User: A tryptophan sits in a loop, beside an aspartate, at the site this nanobody faces. The target is a co-chaperone DjlA N-terminal domain-containing protein from Alphaproteobacteria.

Target: MGDPQDNSQALFGPITAEKKSGFSMQELVTEFPDHPNDWSIPEAFLCLILSAAFADGRIAEQEQEEIRALSHRSRTLKNLDQNELAQVNRIVLKRRADRPDWLAEACEALPKDMHLAVFAHCLDIALADGVLVPSEAEFLEKLIGLLTITEEEAKLITKVISLKNRF

Starting nanobody: EVQLVESGGGLVQPGGSLRLSCAASGFTFEFSLMSWVRQAPGKGLEWIGRINNMGNPRYNPSLKSLVTISRDNSKNTLYLQMNSLRAEDTATYYCARRLSGIGYFSYWGQGTTVTVSS

Predicted starting complex, target first:
């Protein structure tokens, strides 16, 4: 079963199965294959943000608050309603748990011109309490290797975000 | 508010071609996976395919040779091109915003009807 202390599943509340307009797709679920390139941009974006905040299989409450705040400000996420955010969160966590290549898949799904911006967001979230734990540092190193950003760009963003989070 | 409006349906002769359109508003179209589904009279829903945000389509294998899905993000419009139409392609065609592989399509259009008949 799942970890009873893993509160990331409820980050955006429960999933509601109410119809909004038209037909329920529950009868077709098994006929819509979930493939490595079926990431939407909100799914890929949220996946990287959440992953920057994980430590020991959990996201701390302060980092959950930061991610919720980002969901209201981000041009990538802000137009999703609460039920849609909950659905995106659930599938992202499932893919992270089930797919060995989830990180590379998510990175591939993001347009190149978003890569530097998403790295900056990931670093900002990871540094919210002023220090990187080893798991966050390891994630950020993997992310740099998968995104199309230069070493110079990564160093510049790291310098700026570290300074921002010092004060 | 999310709106999806299908158009381009009508009567077409067997062997003919038709292009359906879906005008989208109320959400960031270029960030979304979009899908086409259809329902023939008296039948259940049938998945046609989906197109990701980069324009890469995936199709129901039984329909792959008959359909092409495309999108124009500058016009917030999804397209379905159908060729070599047969009587069994008579159906109401819907566009939908696909959220995930767990089967939640939160928004659907009202549909546009295609009739393939002599």
């Amino acid at each position: 079963m799942g970890d009873p202390q893993d509160n990331s599943q409820a980050l955006f509340g429960p999933i509601t199965a109410e119809k909004k307009s038209g037909f329920s797709m529950q009868e077709l679920v098994t006929e819509f294959p979930d493939h490595p390139n079926d990431w939407s941009i909100p799914e890929a974006f949220l996946c990287l943000i959440l992953s920057a905040a994980f430590a020991d299989g959990r996201i701390a409450e302060q980092e959950q608050e930061e991610i919720r705040a980002l969901s209201h400000r981000s041009r990538t996420l802000k137009n999703l309603d609460q039920n849609e955010l909950a659905q995106v969160n659930r599938i992202v966590l499932k893919r992270r748990a089930d797919r060995p290549d989830w990180l590379a898949e998510a990175c591939e799904a993001l347009p190149k011109d978003m890569h530097l911006a998403v790295f900056a967001h990931c670093l900002d979230i990871a540094l919210a309490d002023g220090v990187l734990v080893p798991s966050e540092a390891e994630f950020l190193e993997k992310l740099i290797g998968l995104l199309t950003i230069t070493e110079e760009e990564a160093k510049l963003i790291t310098k700026v975000i570290s300074l921002k989070n010092r004060f | 508010e999310v709106q999806l409006v299908e158009s381009g349906g009508g009567l077409v002769q067997p062997g003919g071609s038709l292009r359906l359109s879906c005008a989208a508003s109320g959400f960031t179209f270029e960030f979304s996976l979009m899908s086409w589904v259809r329902q023939a009279p008296g039948k259940g829903l049938e998945w046609i395919g989906r197109i990701n945000n980069m324009g890469n389509p995936r199709y129901n294998p039984s329909l792959k040779s008959l359909v092409t899905i495309s999108r124009d993000n500058s016009k917030n419009t999804l397209y379905l091109q159908m060729n070599s139409l047969r009587a069994e392609d008579t159906a109401t065609y819907y566009c939908a915003r696909r959220l995930s592989g767990i089967g939640y399509f939160s928004y659907w259009g009202q549909g546009t009807t295609v009739t393939v008949s002599s």

How should I read the comparisons?

Expert: Every structure and outcome here comes from computation, and none has been measured. Each mutant is compared with the parent, the best design so far. Numbering is sequential along each chain and follows no antibody scheme.

User: Binder T28 in CDR1 hydrogen-bonds to target N79, while N53 and R58 in CDR2 rest on target I41 and H35. What do T28S, N53M and R58L do?

Expert: The mutant ranks far worse. It has no reliable predicted pose, so contacts cannot show which substitution is responsible.

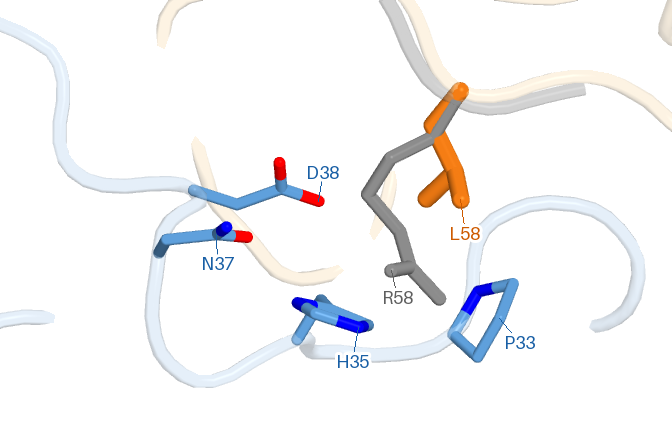
R58L near target P33, H35, N37 and D38, with the old side chain gray, the new one orange and target residues blue. The close-ups each come from a single predicted structure, whose polar contacts are dashed; a bond that most other predictions lack is treated as absent in the text.

User: Binder L33 in CDR1 lies against target D38 and S40. What about L33P?

Expert: It ranks about the same, and the parent stays. Proline keeps the S40 contact but leaves D38, and binder R50 loses its hydrogen bond to target N37. Those contacts seem dispensable in this parent.

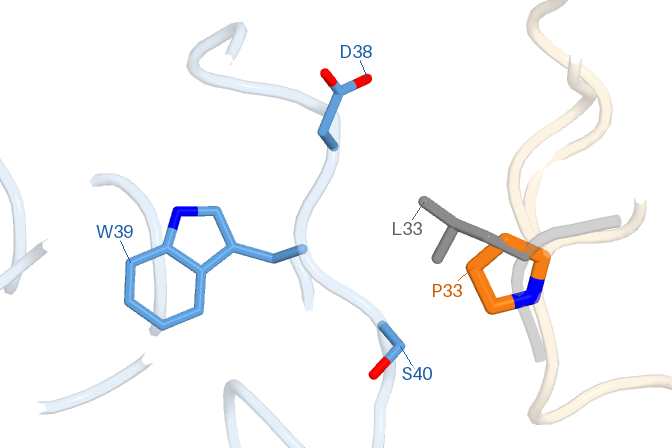
L33P beside target D38, W39 and S40.

User: And R58H alone, where the binder's arginine meets target H35?

Expert: The ranking hardly moves, so R58 remains. Histidine also touches H35, which may be why it is tolerated. Binder R50 trades its hydrogen bond to target N37 for one to the backbone of target P33.

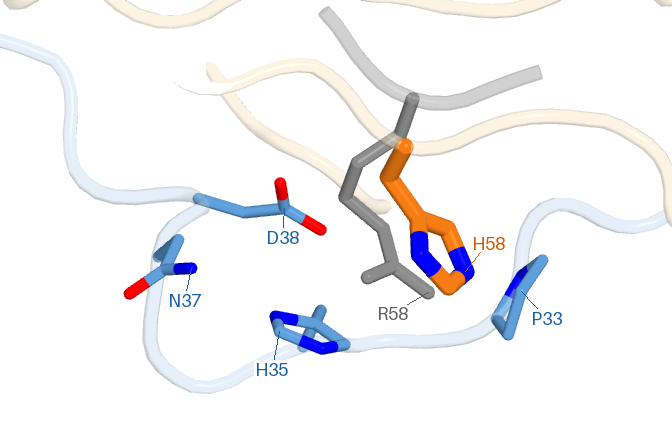
R58H with target P33, H35, N37 and D38.

User: Binder M54 in CDR2 grazes target E108 and A109. In CDR3, L99 contacts target E84 and Q87, and Y104 brushes target A17 and Q87. How do M54V, L99I and Y104Q fare?

Expert: Together they rank worse. No dependable pose emerges, leaving the cause open.

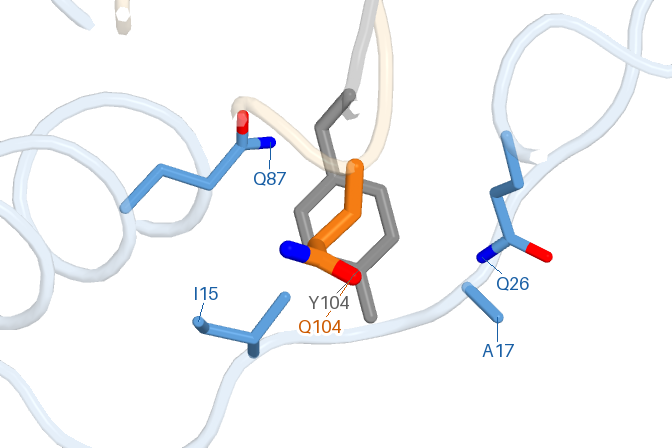
Y104Q near target I15, A17, Q26 and Q87.

User: Binder F31 in CDR1 nestles against target I41, P42 and T76, and its backbone hydrogen-bonds to that of I41. What happens with F31S?

Expert: This single substitution ranks far worse, with no trustworthy pose. Serine is small and polar, so it probably cannot cover the largely nonpolar patch under the ring.

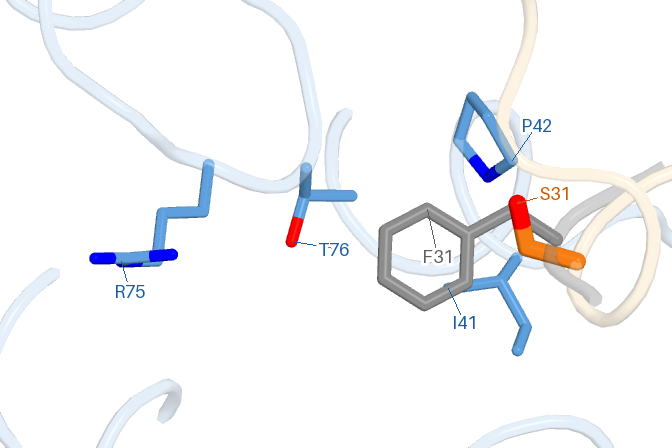
F31S facing target I41, P42, R75 and T76.

User: Suppose that ring grows, with F31W, alongside R58S and S100H. Binder R58 touches target H35, and S100 in CDR3 touches target I91.

Expert: The combination ranks worse, and its placement is uncertain. Tryptophan may be too bulky for the patch, but either other substitution could be the cause.

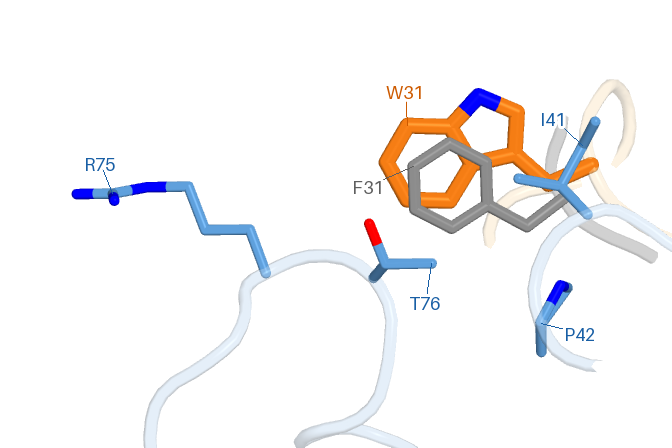
F31W beside target I41, P42, R75 and T76.

User: What about F31M, L33S and M54E? Binder F31 covers that same patch, L33 meets target D38 and S40, and M54 skims target E108 and A109.

Expert: This mutant ranks far worse and cannot be placed reliably. Losing both the ring and the leucine plausibly removes useful packing, though the added negative charge near target E108 could also matter.

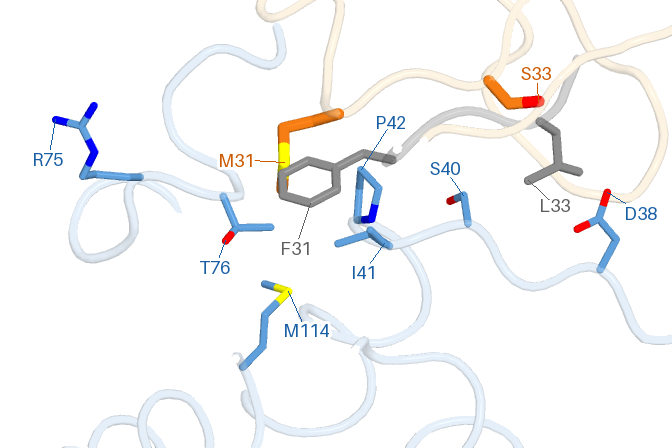
F31M and L33S with target D38, S40, I41, P42 and T76.

User: Binder N53 touches target I41, R58 touches target H35, and F105 in CDR3 touches target M25. How do N53H, R58Y and F105L compare?

Expert: They rank better, and all three pass into the new parent. Binder H53 keeps I41, reaches target A109 and hydrogen-bonds to its backbone. Y58 spreads over target F32, P33 and H35, L105 still meets M25, and binder L99 gains target V88. The new rings may offer broader packing, but no substitution can be credited alone.

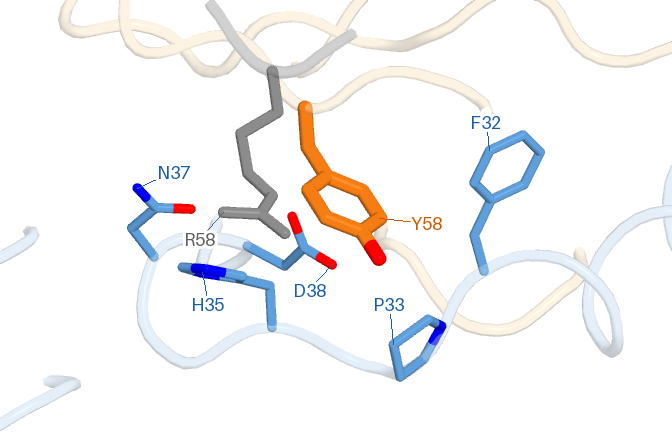
R58Y near target F32, P33, H35 and D38.

User: Binder S32 in CDR1 has no consistent contact with the target. What does S32F do?

Expert: It ranks far better and is carried forward. The ring settles against target P42, N79 and L80, probably burying nonpolar surface that serine leaves uncovered. Hydrogen bonds also appear from the binder's T28 backbone to target N79, from H53 to the target's W39 backbone, and from S100 to target E43.

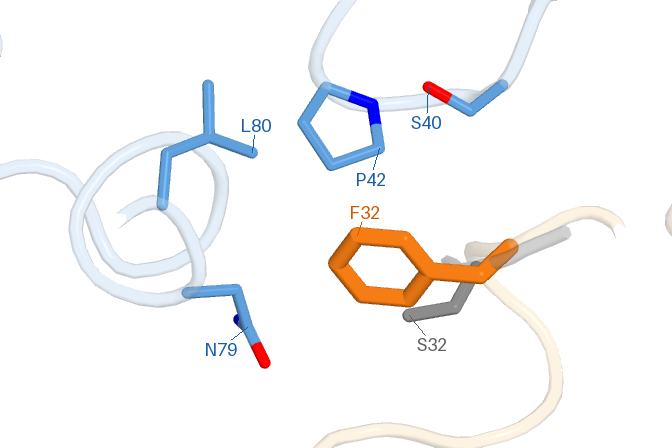
S32F with target S40, P42, N79 and L80.

User: Consider F31N, R97T and G103Q. Binder F31 now contacts target I41, P42, T76 and M114. In CDR3, R97 forms a salt bridge with target E84, and G103 grazes target T30 and Q87.

Expert: The result ranks far worse, and the pose shifts. Binder N31 keeps the backbone hydrogen bond but touches only I41, T97 has no lasting contact, and Q103 just brushes target V29. Binder R98 gains a salt bridge with target E43 but approaches the target's positive R95. Lost ring packing and the broken E84 pairing are both plausible causes.

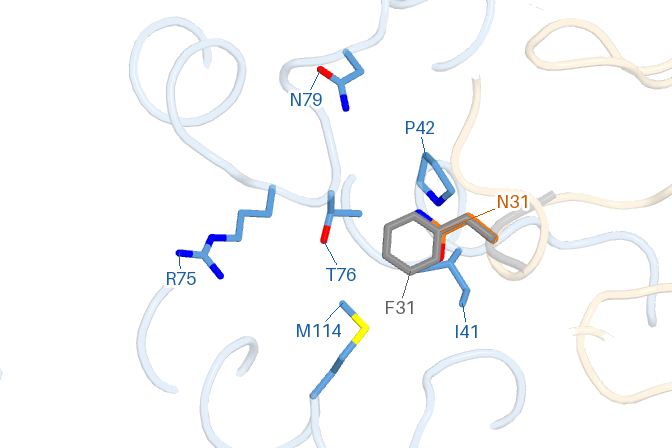
F31N near target I41, P42, T76 and M114.

User: Binder F32 sits on target P42, N79 and L80, and L33 on target D38 and S40. The backbone of G101 in CDR3 hydrogen-bonds to that of target D38. What follows from F32L, L33T and G101L?

Expert: They rank far worse, and no pose is dependable. Leucine may cover less surface than the ring at position 32, or crowd the close backbone approach that glycine allows at 101, but the three effects cannot be separated.

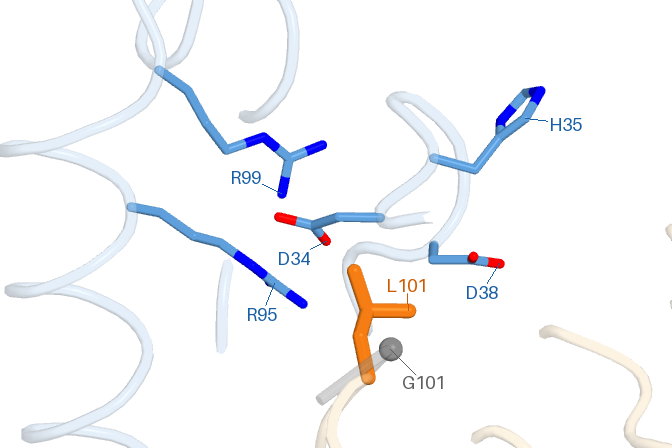
G101L near target D34, H35, D38, R95 and R99.

User: And Y58F, R98Y and L99S? Binder Y58 lies on target P33 and H35, and R98 in CDR3 on target F32. L99 contacts target L80, E84 and V88, with a backbone hydrogen bond to target S40.

Expert: That set ranks worse. In a shifted pose, binder F58 keeps only P33, Y98 still meets target F32, and S99 touches E84 and hydrogen-bonds to target Q87. Giving up leucine's nonpolar contacts may be costly, although its effect is not isolated.

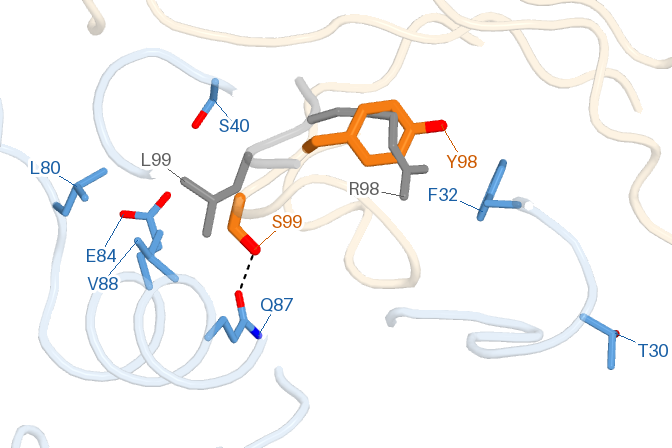
L99S and R98Y with target F32, S40, L80, E84, Q87 and V88.

User: What does L33P do in the current parent, where binder L33 rests against target D38 and S40?

Expert: Here it ranks far worse. Proline again keeps only S40, but now binder F32 and the T28 backbone lose their contacts with target N79, and binder Y58 leaves target P33. Since the same substitution is neutral beside serine, proline's rigid backbone may interfere with seating the neighbouring phenylalanine.

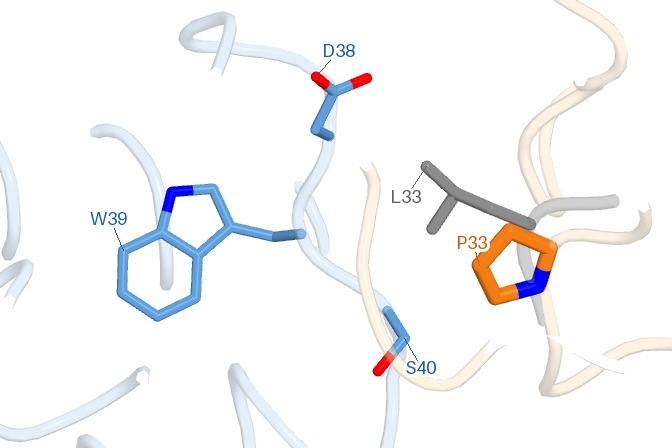
L33P next to target D38, W39 and S40.

User: Binder R98 leans on target F32. How does R98Q compare?

Expert: This mutant ranks better and becomes the parent. Glutamine only skims target M25 and S40, so its own contacts do not explain the gain. Elsewhere, binder N52 gains packing and a hydrogen bond with target D38, and S100 meets target I91, while L99 loses target L80. Removing a long, charged side chain may let nearby loops settle more favorably.

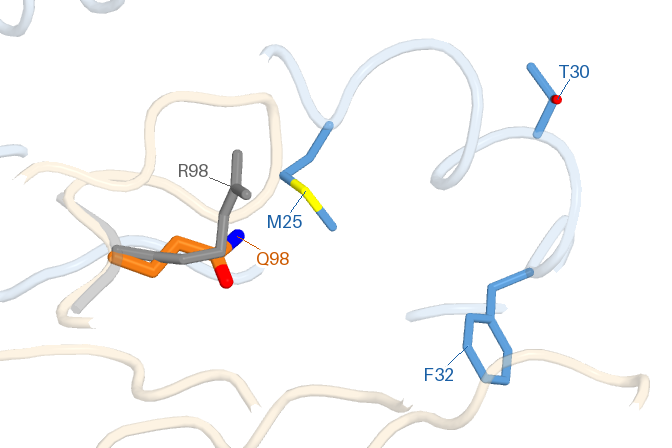
R98Q near target M25, T30 and F32.

User: Binder I102 in CDR3 contacts I91 and R95 on a target helix. What about I102F?

Expert: The ranking is essentially unchanged, and isoleucine stays. Phenylalanine touches the same two residues, so the extra bulk seems to add little.

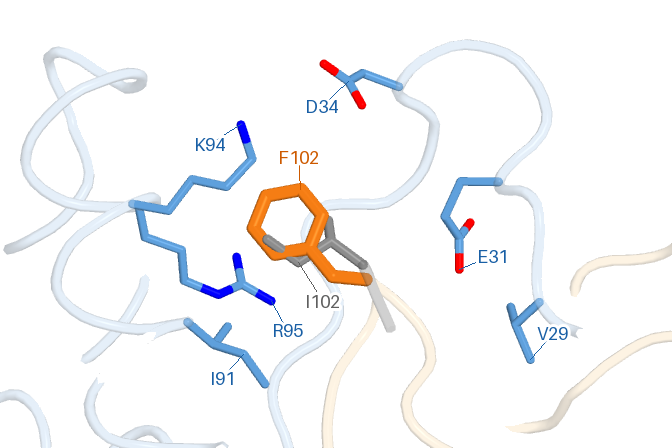
I102F beside target I91, K94 and R95.

User: Take F31Y, H53N and Y58R. Binder F31 covers target I41, P42 and T76, H53 meets target I41 and A109, and Y58 lies on target H35 and P36.

Expert: They rank about level with the parent, which is kept. Binder Y31 preserves the ring's contacts and backbone hydrogen bond and adds target M114. N53 merely grazes target W39 and I41, and R58 retains only H35. Tyrosine appears to fit, but whether it offsets losses at the other two positions is unclear.

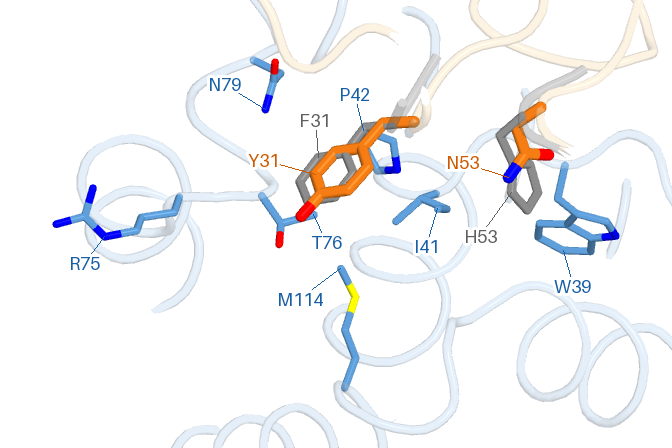
F31Y and H53N with target W39, I41, P42, T76 and M114.

User: Which design ranks best overall?

Expert: The one carrying S32F, N53H, R58Y, R98Q and F105L. It ranks far better than the start, and its interface is predicted with confidence.

Final nanobody: EVQLVESGGGLVQPGGSLRLSCAASGFTFEFFLMSWVRQAPGKGLEWIGRINHMGNPYYNPSLKSLVTISRDNSKNTLYLQMNSLRAEDTATYYCARQLSGIGYLSYWGQGTTVTVSS

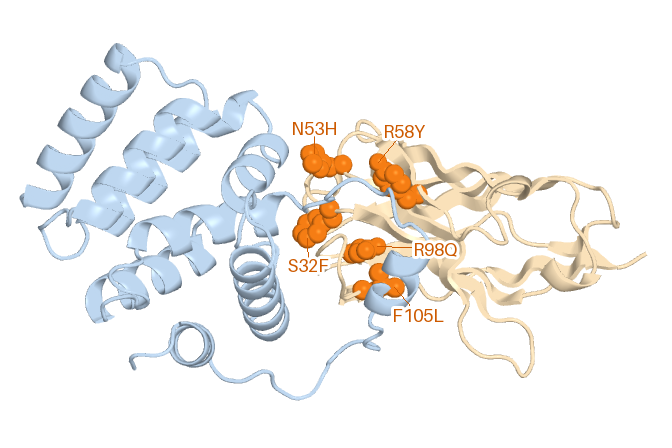
The whole final complex, with the target pale blue, the binder pale orange and side chains that differ from the start as orange spheres.

User: What does this target want from a binder?

Expert: The predictions favor two adjacent aromatic rings in CDR1. Position 31 suits phenylalanine, or apparently tyrosine, over target I41, P42 and T76, and position 32 suits phenylalanine against target P42, N79 and L80. Single substitutions support phenylalanine at both, as well as glutamine over arginine at binder position 98.

The surrounding preferences are less certain, because they rest on grouped substitutions and modelled contacts. Binder arginines at 50 and 97 pair with the target's acidic D38 and E84, leucine at 99 covers target V88, and glycine at 101 brings its backbone to target D38. Binder H53, Y58 and L105 are favored as a set, while position 102 accepts isoleucine or phenylalanine.

The predictions argue against small polar side chains at binder positions 31 and 32, and against proline at 33 once phenylalanine precedes it. More tentatively, they disfavor replacing binder R97, L99 or G101.